The target is a PEP-CTERM protein-sorting domain-containing protein from Burkholderiales, with this sequence: MIRKTLLGLALLAAYGVHAATVTYDLSGTIEGGLLAGQTVSGQFSFDDANLDASTLELPLQSLNFSFAGSSFNLAGAAQGWPPTVSFNAGQLVGLNAYFETSSSGTPREVSLFDGLGIDTPYLTYVQGMDSSTATLSFAAAVPEPETYALMLAGLGLVGWMARRRKA

The binder is a nanobody, numbered sequentially rather than by an antibody scheme, and starts as: QVQLQESGGGLVQPGGSLRLSCAASGLTAKYYSTSWYRQAPGKERELVATTYNFVDPPQYADSVKGRFTISRDNAKNTVSLQMNSLKPEDTAVYYCNLRTGEDDEVYYYWGQGTQVTVSS

The predicted pose of the binder on its target:
């Protein structure tokens, strides 16, 4: 009884950590303009619990990316255009987000588009009279080793405490 | 409440043209996109073209690039899809879709669809 219960809790905890929220890295390089060669990098996450083959978009749970000394997140997205991740037949194809800034020294407009083609998600920016694009790539983020260690330590503690209650 | 009214479908020969229209009423959002989707019998619905009221240019599926043109008339709240050089594989029910946000939520509105048939 206790061993089966502890095994069930361990399986649920492990799957629960990965079953609802998925995180992706995003990356790209600005292809032209005054910012050519600048690296775009960041992460986003979403809840995949209701993802199926007919899903078109899901809201983002988190979005953080940067390029050219500027950072962007969900709170900065244009009101009325909620950031989303898009899918085709259950496969991630890109992001949708739009940012307008009034602050000096940042790109004035930044857009993320999933592209209508399967393989061409991109970022565009406008800053004064300068504009360009970066093709975006996405990779599922690998959980940090510290996170796995804390999970395993927590499961070990639960198992140790359960054995002490019997003892 | 946003409502969408589609029109312009019909029967046409290969190489012919049709112009679809989508009229929106009740639209008050600051940012929105209007898309055309299509669904052929026995296939999943697919995105054809998208236009945004706040950025350029429109986007197109590869299968229709150079043949279809999406355009917007903001004074009439209408979006049109000009379809040229039609092929039998363009046969489908075409749906107008409007995506908008309010209070950090995404809303979708769909028309009832209009049939396009390309047959010799």
């Amino acid at each position: 009884m206790i061993r089966k219960t502890l095994l069930g809790l361990a399986l649920l905890a492990a799957y629960g950590v990965h079953a609802a929220t998925v995180t992706y890295d995003l990356s790209g390089t600005i292809e032209g303009g005054l910012l050519a060669g600048q690296t775009v990098s960041g992460q986003f996450s979403f809840d995949d619990a209701n993802l199926d083959a007919s899903t078109l978009e899901l809201p983002l749970q988190s979005l953080n990316f940067s390029f050219a000394g500027s950072s962007f997140n969900l709170a900065g997205a244009a009101q009325g255009w909620p950031p989303t991740v898009s899918f085709n037949a259950g496969q991630l194809v890109g992001l949708n987000a739009y940012f307008e800034t009034s602050s000096s020294g940042t790109p004035r407009e930044v857009s993320l588009f999933d592209g209508l083609g399967i393989d061409t998600p991109y970022l565009t920016y406008v800053q004064g009279m300068d504009s360009s694009t970066a093709t975006l790539s996405f990779a599922a983020a690998v959980p940090e080793p510290e996170t796995y260690a804390l999970m395993l330590a927590g499961l070990g503690l639960v198992g140790w405490m359960a054995r002490r209650r019997k003892a | 409440q946003v409502q969408l009214q589609e029109s312009g479908g019909g029967l046409v020969q290969p190489g012919g043209s049709l112009r679809l229209s989508c009229a929106a009423s009740g639209l008050t959002a600051k940012y929105y996109s209007t898309s055309w989707y299509r669904q052929a019998p026995g296939k999943e619905r697919e995105l054809v073209a998208t236009t945004y009221n706040f950025v350029d240019p429109p986007q197109y599926a590869d299968s229709v690039k150079g043949r279809f043109t999406i355009s917007r008339d903001n004074a009439k709240n209408t979006v049109s899809l000009q379809m040229n050089s039609l092929k039998p594989e363009d046969t489908a029910v075409y749906y107008c879709n409007l995506r908008t946000g309010e209070d950090d939520e995404v809303y979708y509105y769909w028309g009832q669809g209009t049939q396009v048939t390309v047959s010799s």

The target site includes a loop from A78 to P82, strands bearing acidic E57 and aromatic Y98, F113 and Y122, and the loop leucines L56 and L116. All structures and changes in binding described here come from computation, not experiment. Each variant is compared with the template, the best design so far.

## Y52S/G101N

With Y52S/G101N, predicted binding is much weaker. In CDR2, Y52 lies against target W81 and F113, whereas serine finds no lasting partner. In CDR3, asparagine rests on target P82 but gives up the backbone hydrogen bond between G101 and target G80. The binder also shifts position, and either edit could be responsible.

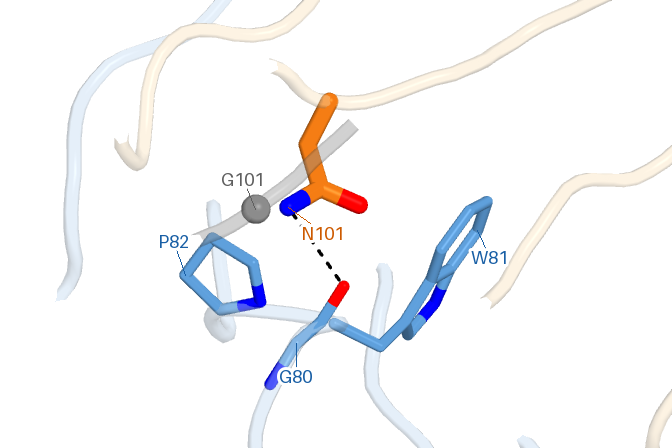
G101N near target G80, W81 and P82, with the old side chain gray, the new one orange and target residues blue. Throughout, dashed lines are the polar contacts of just the one model drawn; some don't hold up in repeat predictions, and the text doesn't count them.

## Y32E

The CDR1 edit Y32E is computed to be highly unfavorable. Tyrosine only grazes target W81, yet with glutamate the binder cannot be placed reliably. So slight a contact does not explain the loss; the added charge may be poorly tolerated here.

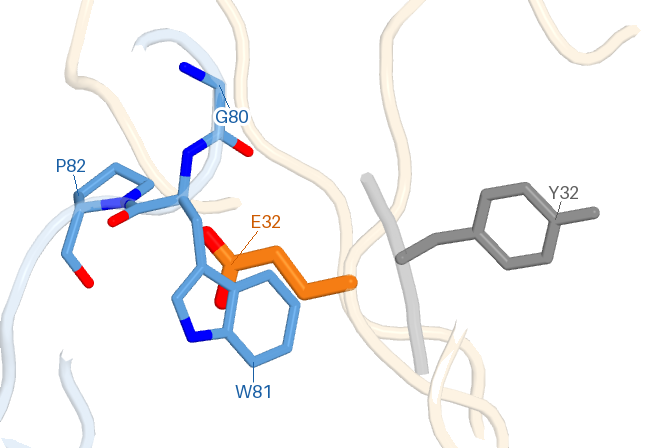
Y32E overlaid on the template's pose, near target G80, W81 and P82.

## Y31L/R99K/G101T

Predicted affinity falls sharply with Y31L/R99K/G101T, and no dependable binding mode emerges. In the template, Y31 of CDR1 nestles against target residues 78 to 81 and Y98 and hydrogen-bonds to target E100. R99 of CDR3 forms a salt bridge with target E57 and lies on W81. Leucine lacks the ring and hydroxyl, lysine lacks arginine's flat guanidinium group, and threonine restricts the backbone more than glycine. Any of these could contribute.

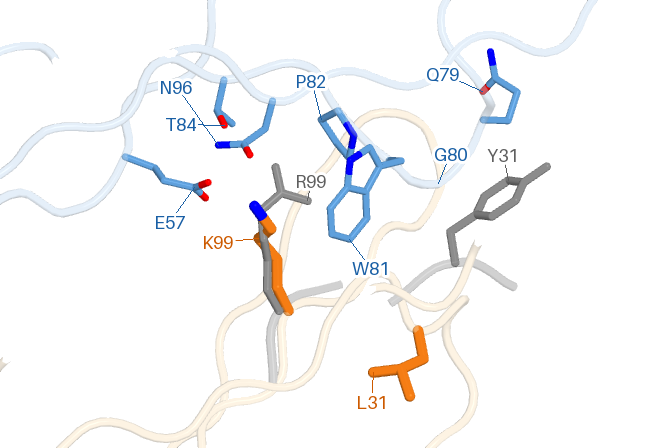
R99K and Y31L overlaid on the template's pose, with target E57, G80 and W81.

## Y108H

The Y108H variant is predicted to bind better and becomes the template. Histidine keeps this CDR3 position's hydrogen bond to target E57 and settles against target L56. That added packing may outweigh the loss of the backbone bond between binder G101 and target G80.

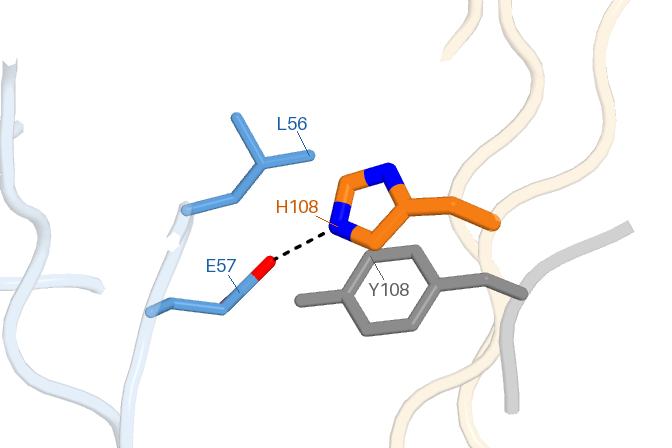
Y108H beside target L56 and E57.

## Y32I/S33M/D104T

Y32I/S33M/D104T leaves predicted binding about the same, so the template stays. Methionine in CDR1 reaches target W81 and L116, where serine only brushes W81, while binder positions 32 and 104 remain peripheral. The extra nonpolar contact brings no net benefit in this combination.

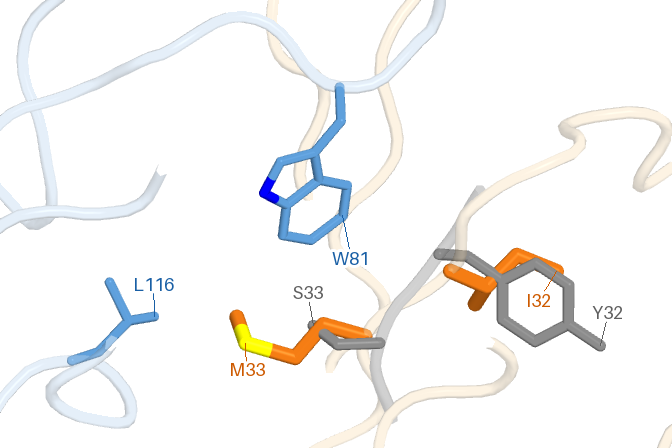
S33M and Y32I with target W81 and L116.

## F54T/D104S

The F54T/D104S variant is expected to be a much weaker binder. F54 in CDR2 packs against target W81 and Y98, but the small, polar threonine merely skims target F113. Binder position 104 makes little contact before or after, so the missing ring is the likelier cause.

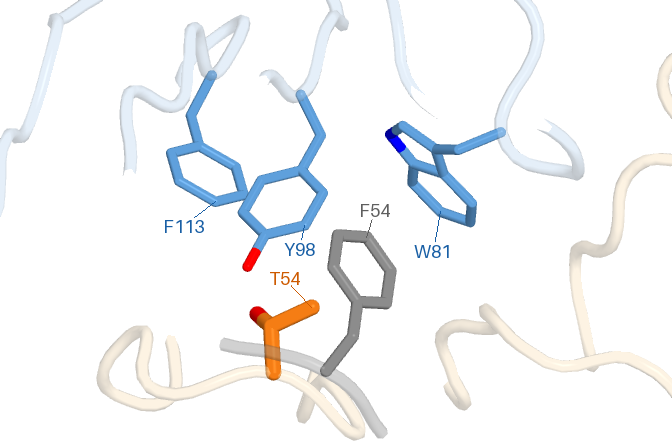
F54T with target W81, Y98 and F113.

## Y52R/F54V

Predicted affinity falls with Y52R/F54V. Arginine preserves tyrosine's contacts with target W81 and F113 and adds hydrogen bonds to target S111 and the L112 backbone. Valine holds on to target Y98 but loses W81. The new bonds apparently cannot make up for two aromatic rings, although neither edit is tested alone.

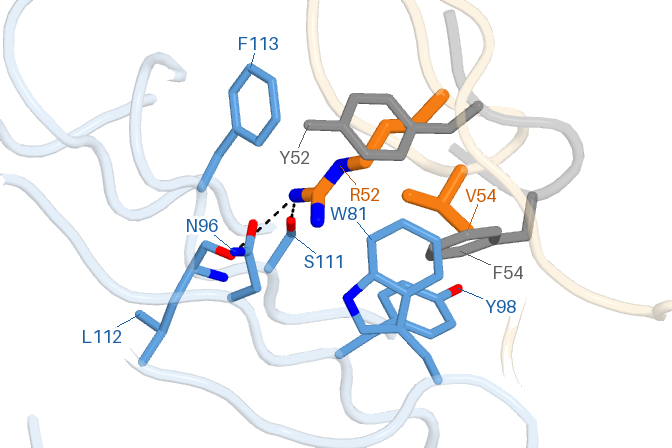
Y52R and F54V with target W81, Y98, S111, L112 and F113.

## G101S

On its own, G101S makes predicted binding far weaker. Glycine only lightly touches target G80 and P82 in this template, yet serine leaves the binder's placement uncertain. This suggests that CDR3 needs glycine's small size or backbone freedom here, which could also help explain the earlier variants with asparagine and threonine.

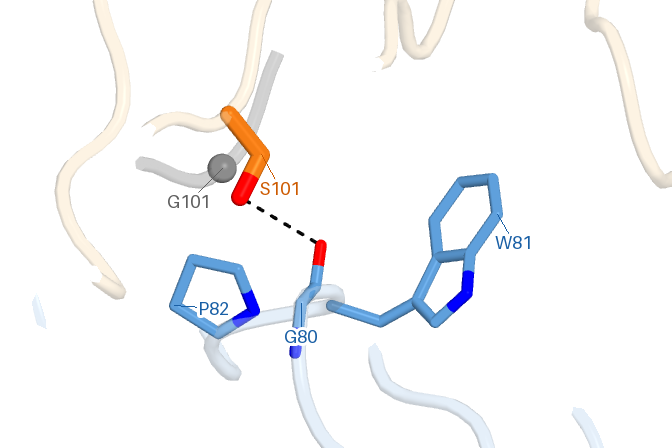
G101S overlaid on the template's pose, beside target G80, W81 and P82.

## P57H/E105V/H108Y

The combination P57H/E105V/H108Y is computed to be favorable and is carried forward. Proline in CDR2 has no steady partner, whereas histidine lies against target F113, Y122 and T124 and hydrogen-bonds to Y122. Binder position 105 stays at the fringe, and the restored Y108 bonds to target E57 without histidine's packing on L56. The new CDR2 contacts are a plausible source of the gain, but their effect is not isolated.

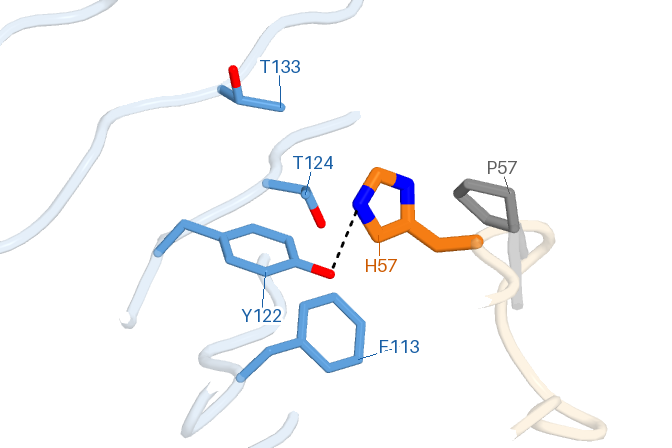
P57H with target F113, Y122 and T124.

## T100G

The T100G variant is predicted to bind far worse. This CDR3 threonine has no persistent target contact, so lost contacts do not explain why the modelled complex becomes unreliable. A second glycine beside binder G101 may make the loop too flexible.

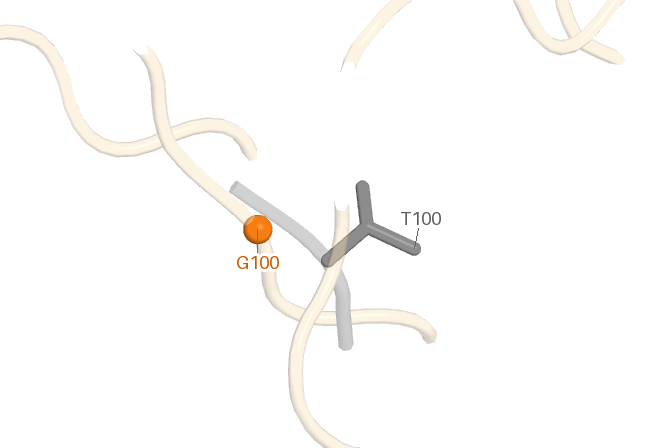
T100G, with no target residue close enough to draw.

## N53S/P58T

Predicted affinity rises with N53S/P58T, which becomes the template. Neither CDR2 position steadily engages the target before or after, but nearby binder V55 moves from target F113 to Y98. One or both edits may act indirectly by adjusting the loop's shape.

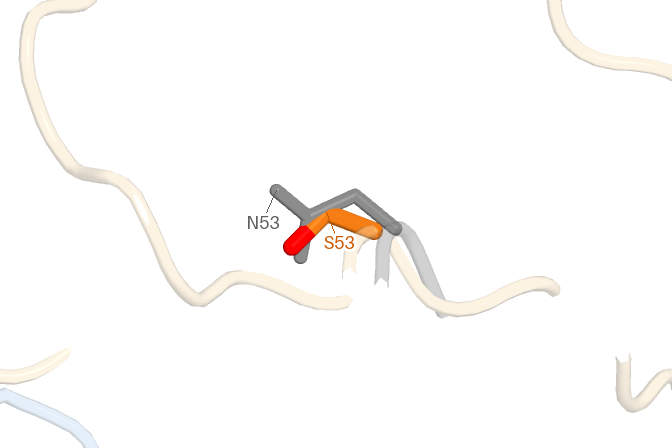
N53S, with no target residue within drawing range.

## F54M/Y108E

For F54M/Y108E, predicted binding is much weaker. Methionine scarcely reaches target Y98 and loses phenylalanine's contact with W81. Glutamate loses tyrosine's hydrogen bond to target E57, whose like charge may repel it. The binder shifts as well, and its Y52 no longer rests on target W81.

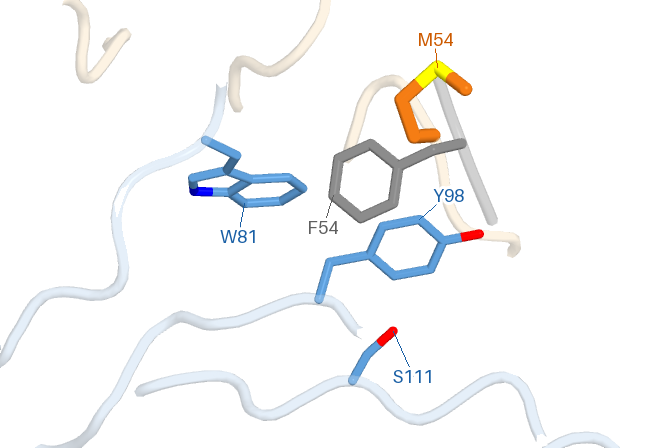
F54M with target W81, Y98 and S111.

## D103P

D103P is computed to be roughly neutral and is not kept. The CDR3 aspartate has no stable contact, and proline makes only glancing ones with target Q79, G80 and P82. Neither side chain appears to contribute much.

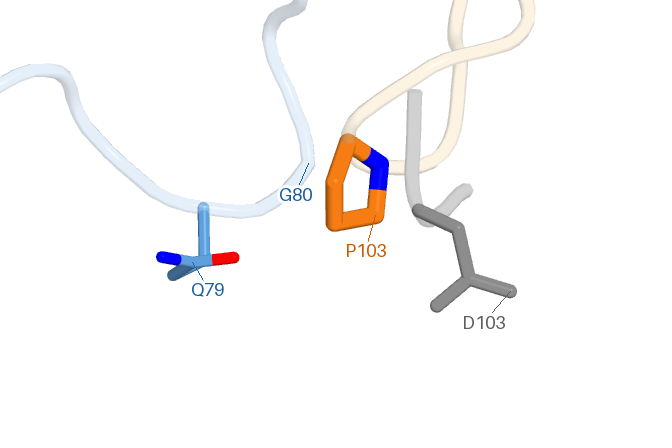
D103P near target Q79 and G80.

## T100S

Predicted affinity is essentially unchanged by T100S, and the template keeps threonine. A faint contact with target W81 disappears. Since serine is tolerated where glycine is not, this position may serve mainly to restrain the CDR3 backbone.

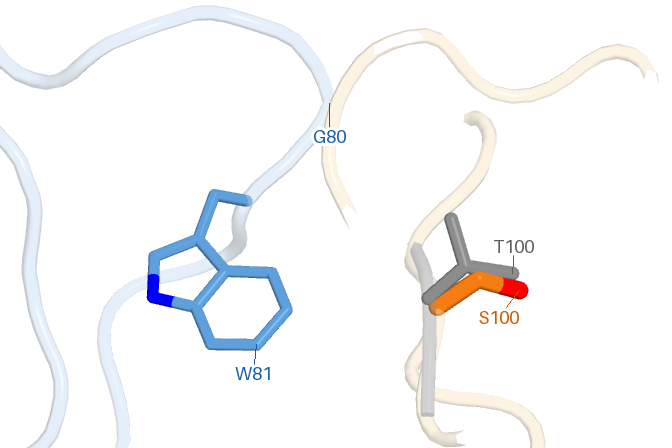
T100S near target G80 and W81.

## H57I/R99A/G101T

The H57I/R99A/G101T variant is expected to be a far weaker binder, with no trustworthy placement on the target. Isoleucine cannot supply histidine's hydrogen bond to target Y122, and alanine cannot form arginine's salt bridge with target E57. Threonine replaces the glycine whose backbone bonds to target G80. Their individual costs cannot be separated.

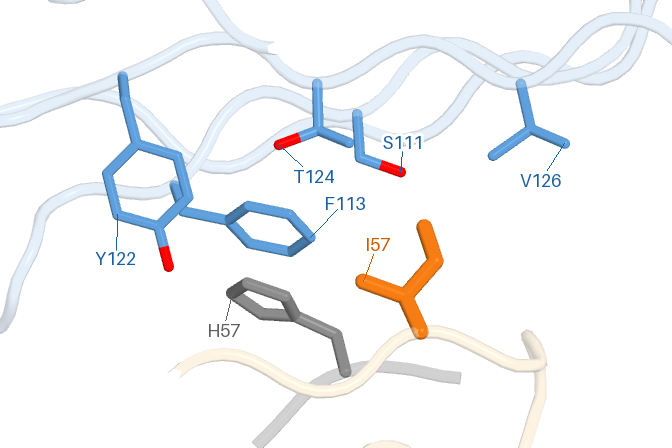
H57I with target F113, Y122 and T124.

## The final design

The best design carries N53S/P57H/P58T/E105V and is predicted to bind much better than the starting nanobody: QVQLQESGGGLVQPGGSLRLSCAASGLTAKYYSTSWYRQAPGKERELVATTYSFVDHTQYADSVKGRFTISRDNAKNTVSLQMNSLKPEDTAVYYCNLRTGEDDVVYYYWGQGTQVTVSS

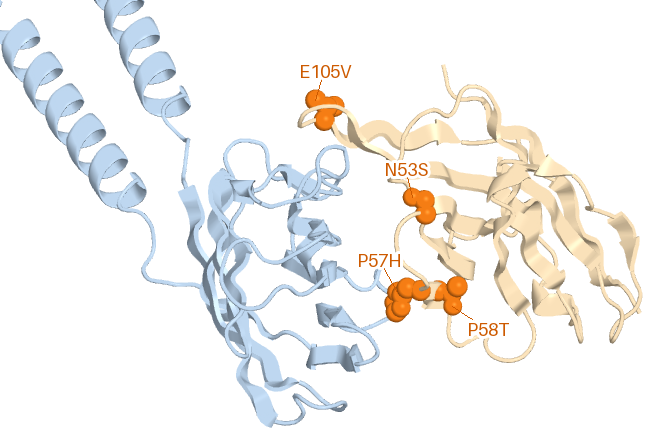
The final complex, with the target pale blue, the binder pale orange and side chains that differ from the start as orange spheres.

The predictions favor a binder that surrounds target W81 with aromatic rings. Binder Y31 and F54 also reach target Y98, while Y52 reaches target F113. Target E57 is best met by arginine at binder position 99 and a hydrogen-bonding ring, tyrosine or histidine, at 108. Binder H57 and Q59 extend the interface to target Y122, and S53 with T58 is favored as a pair, perhaps for loop shape.

The predictions also favor keeping glycine at binder position 101, while avoiding glycine at 100 and glutamate at 32, even though those two positions hardly touch the target. Replacing the rings at 31, 52 or 54, replacing R99, or placing an acid at 108 is likewise disfavored, although that evidence comes only from combined edits.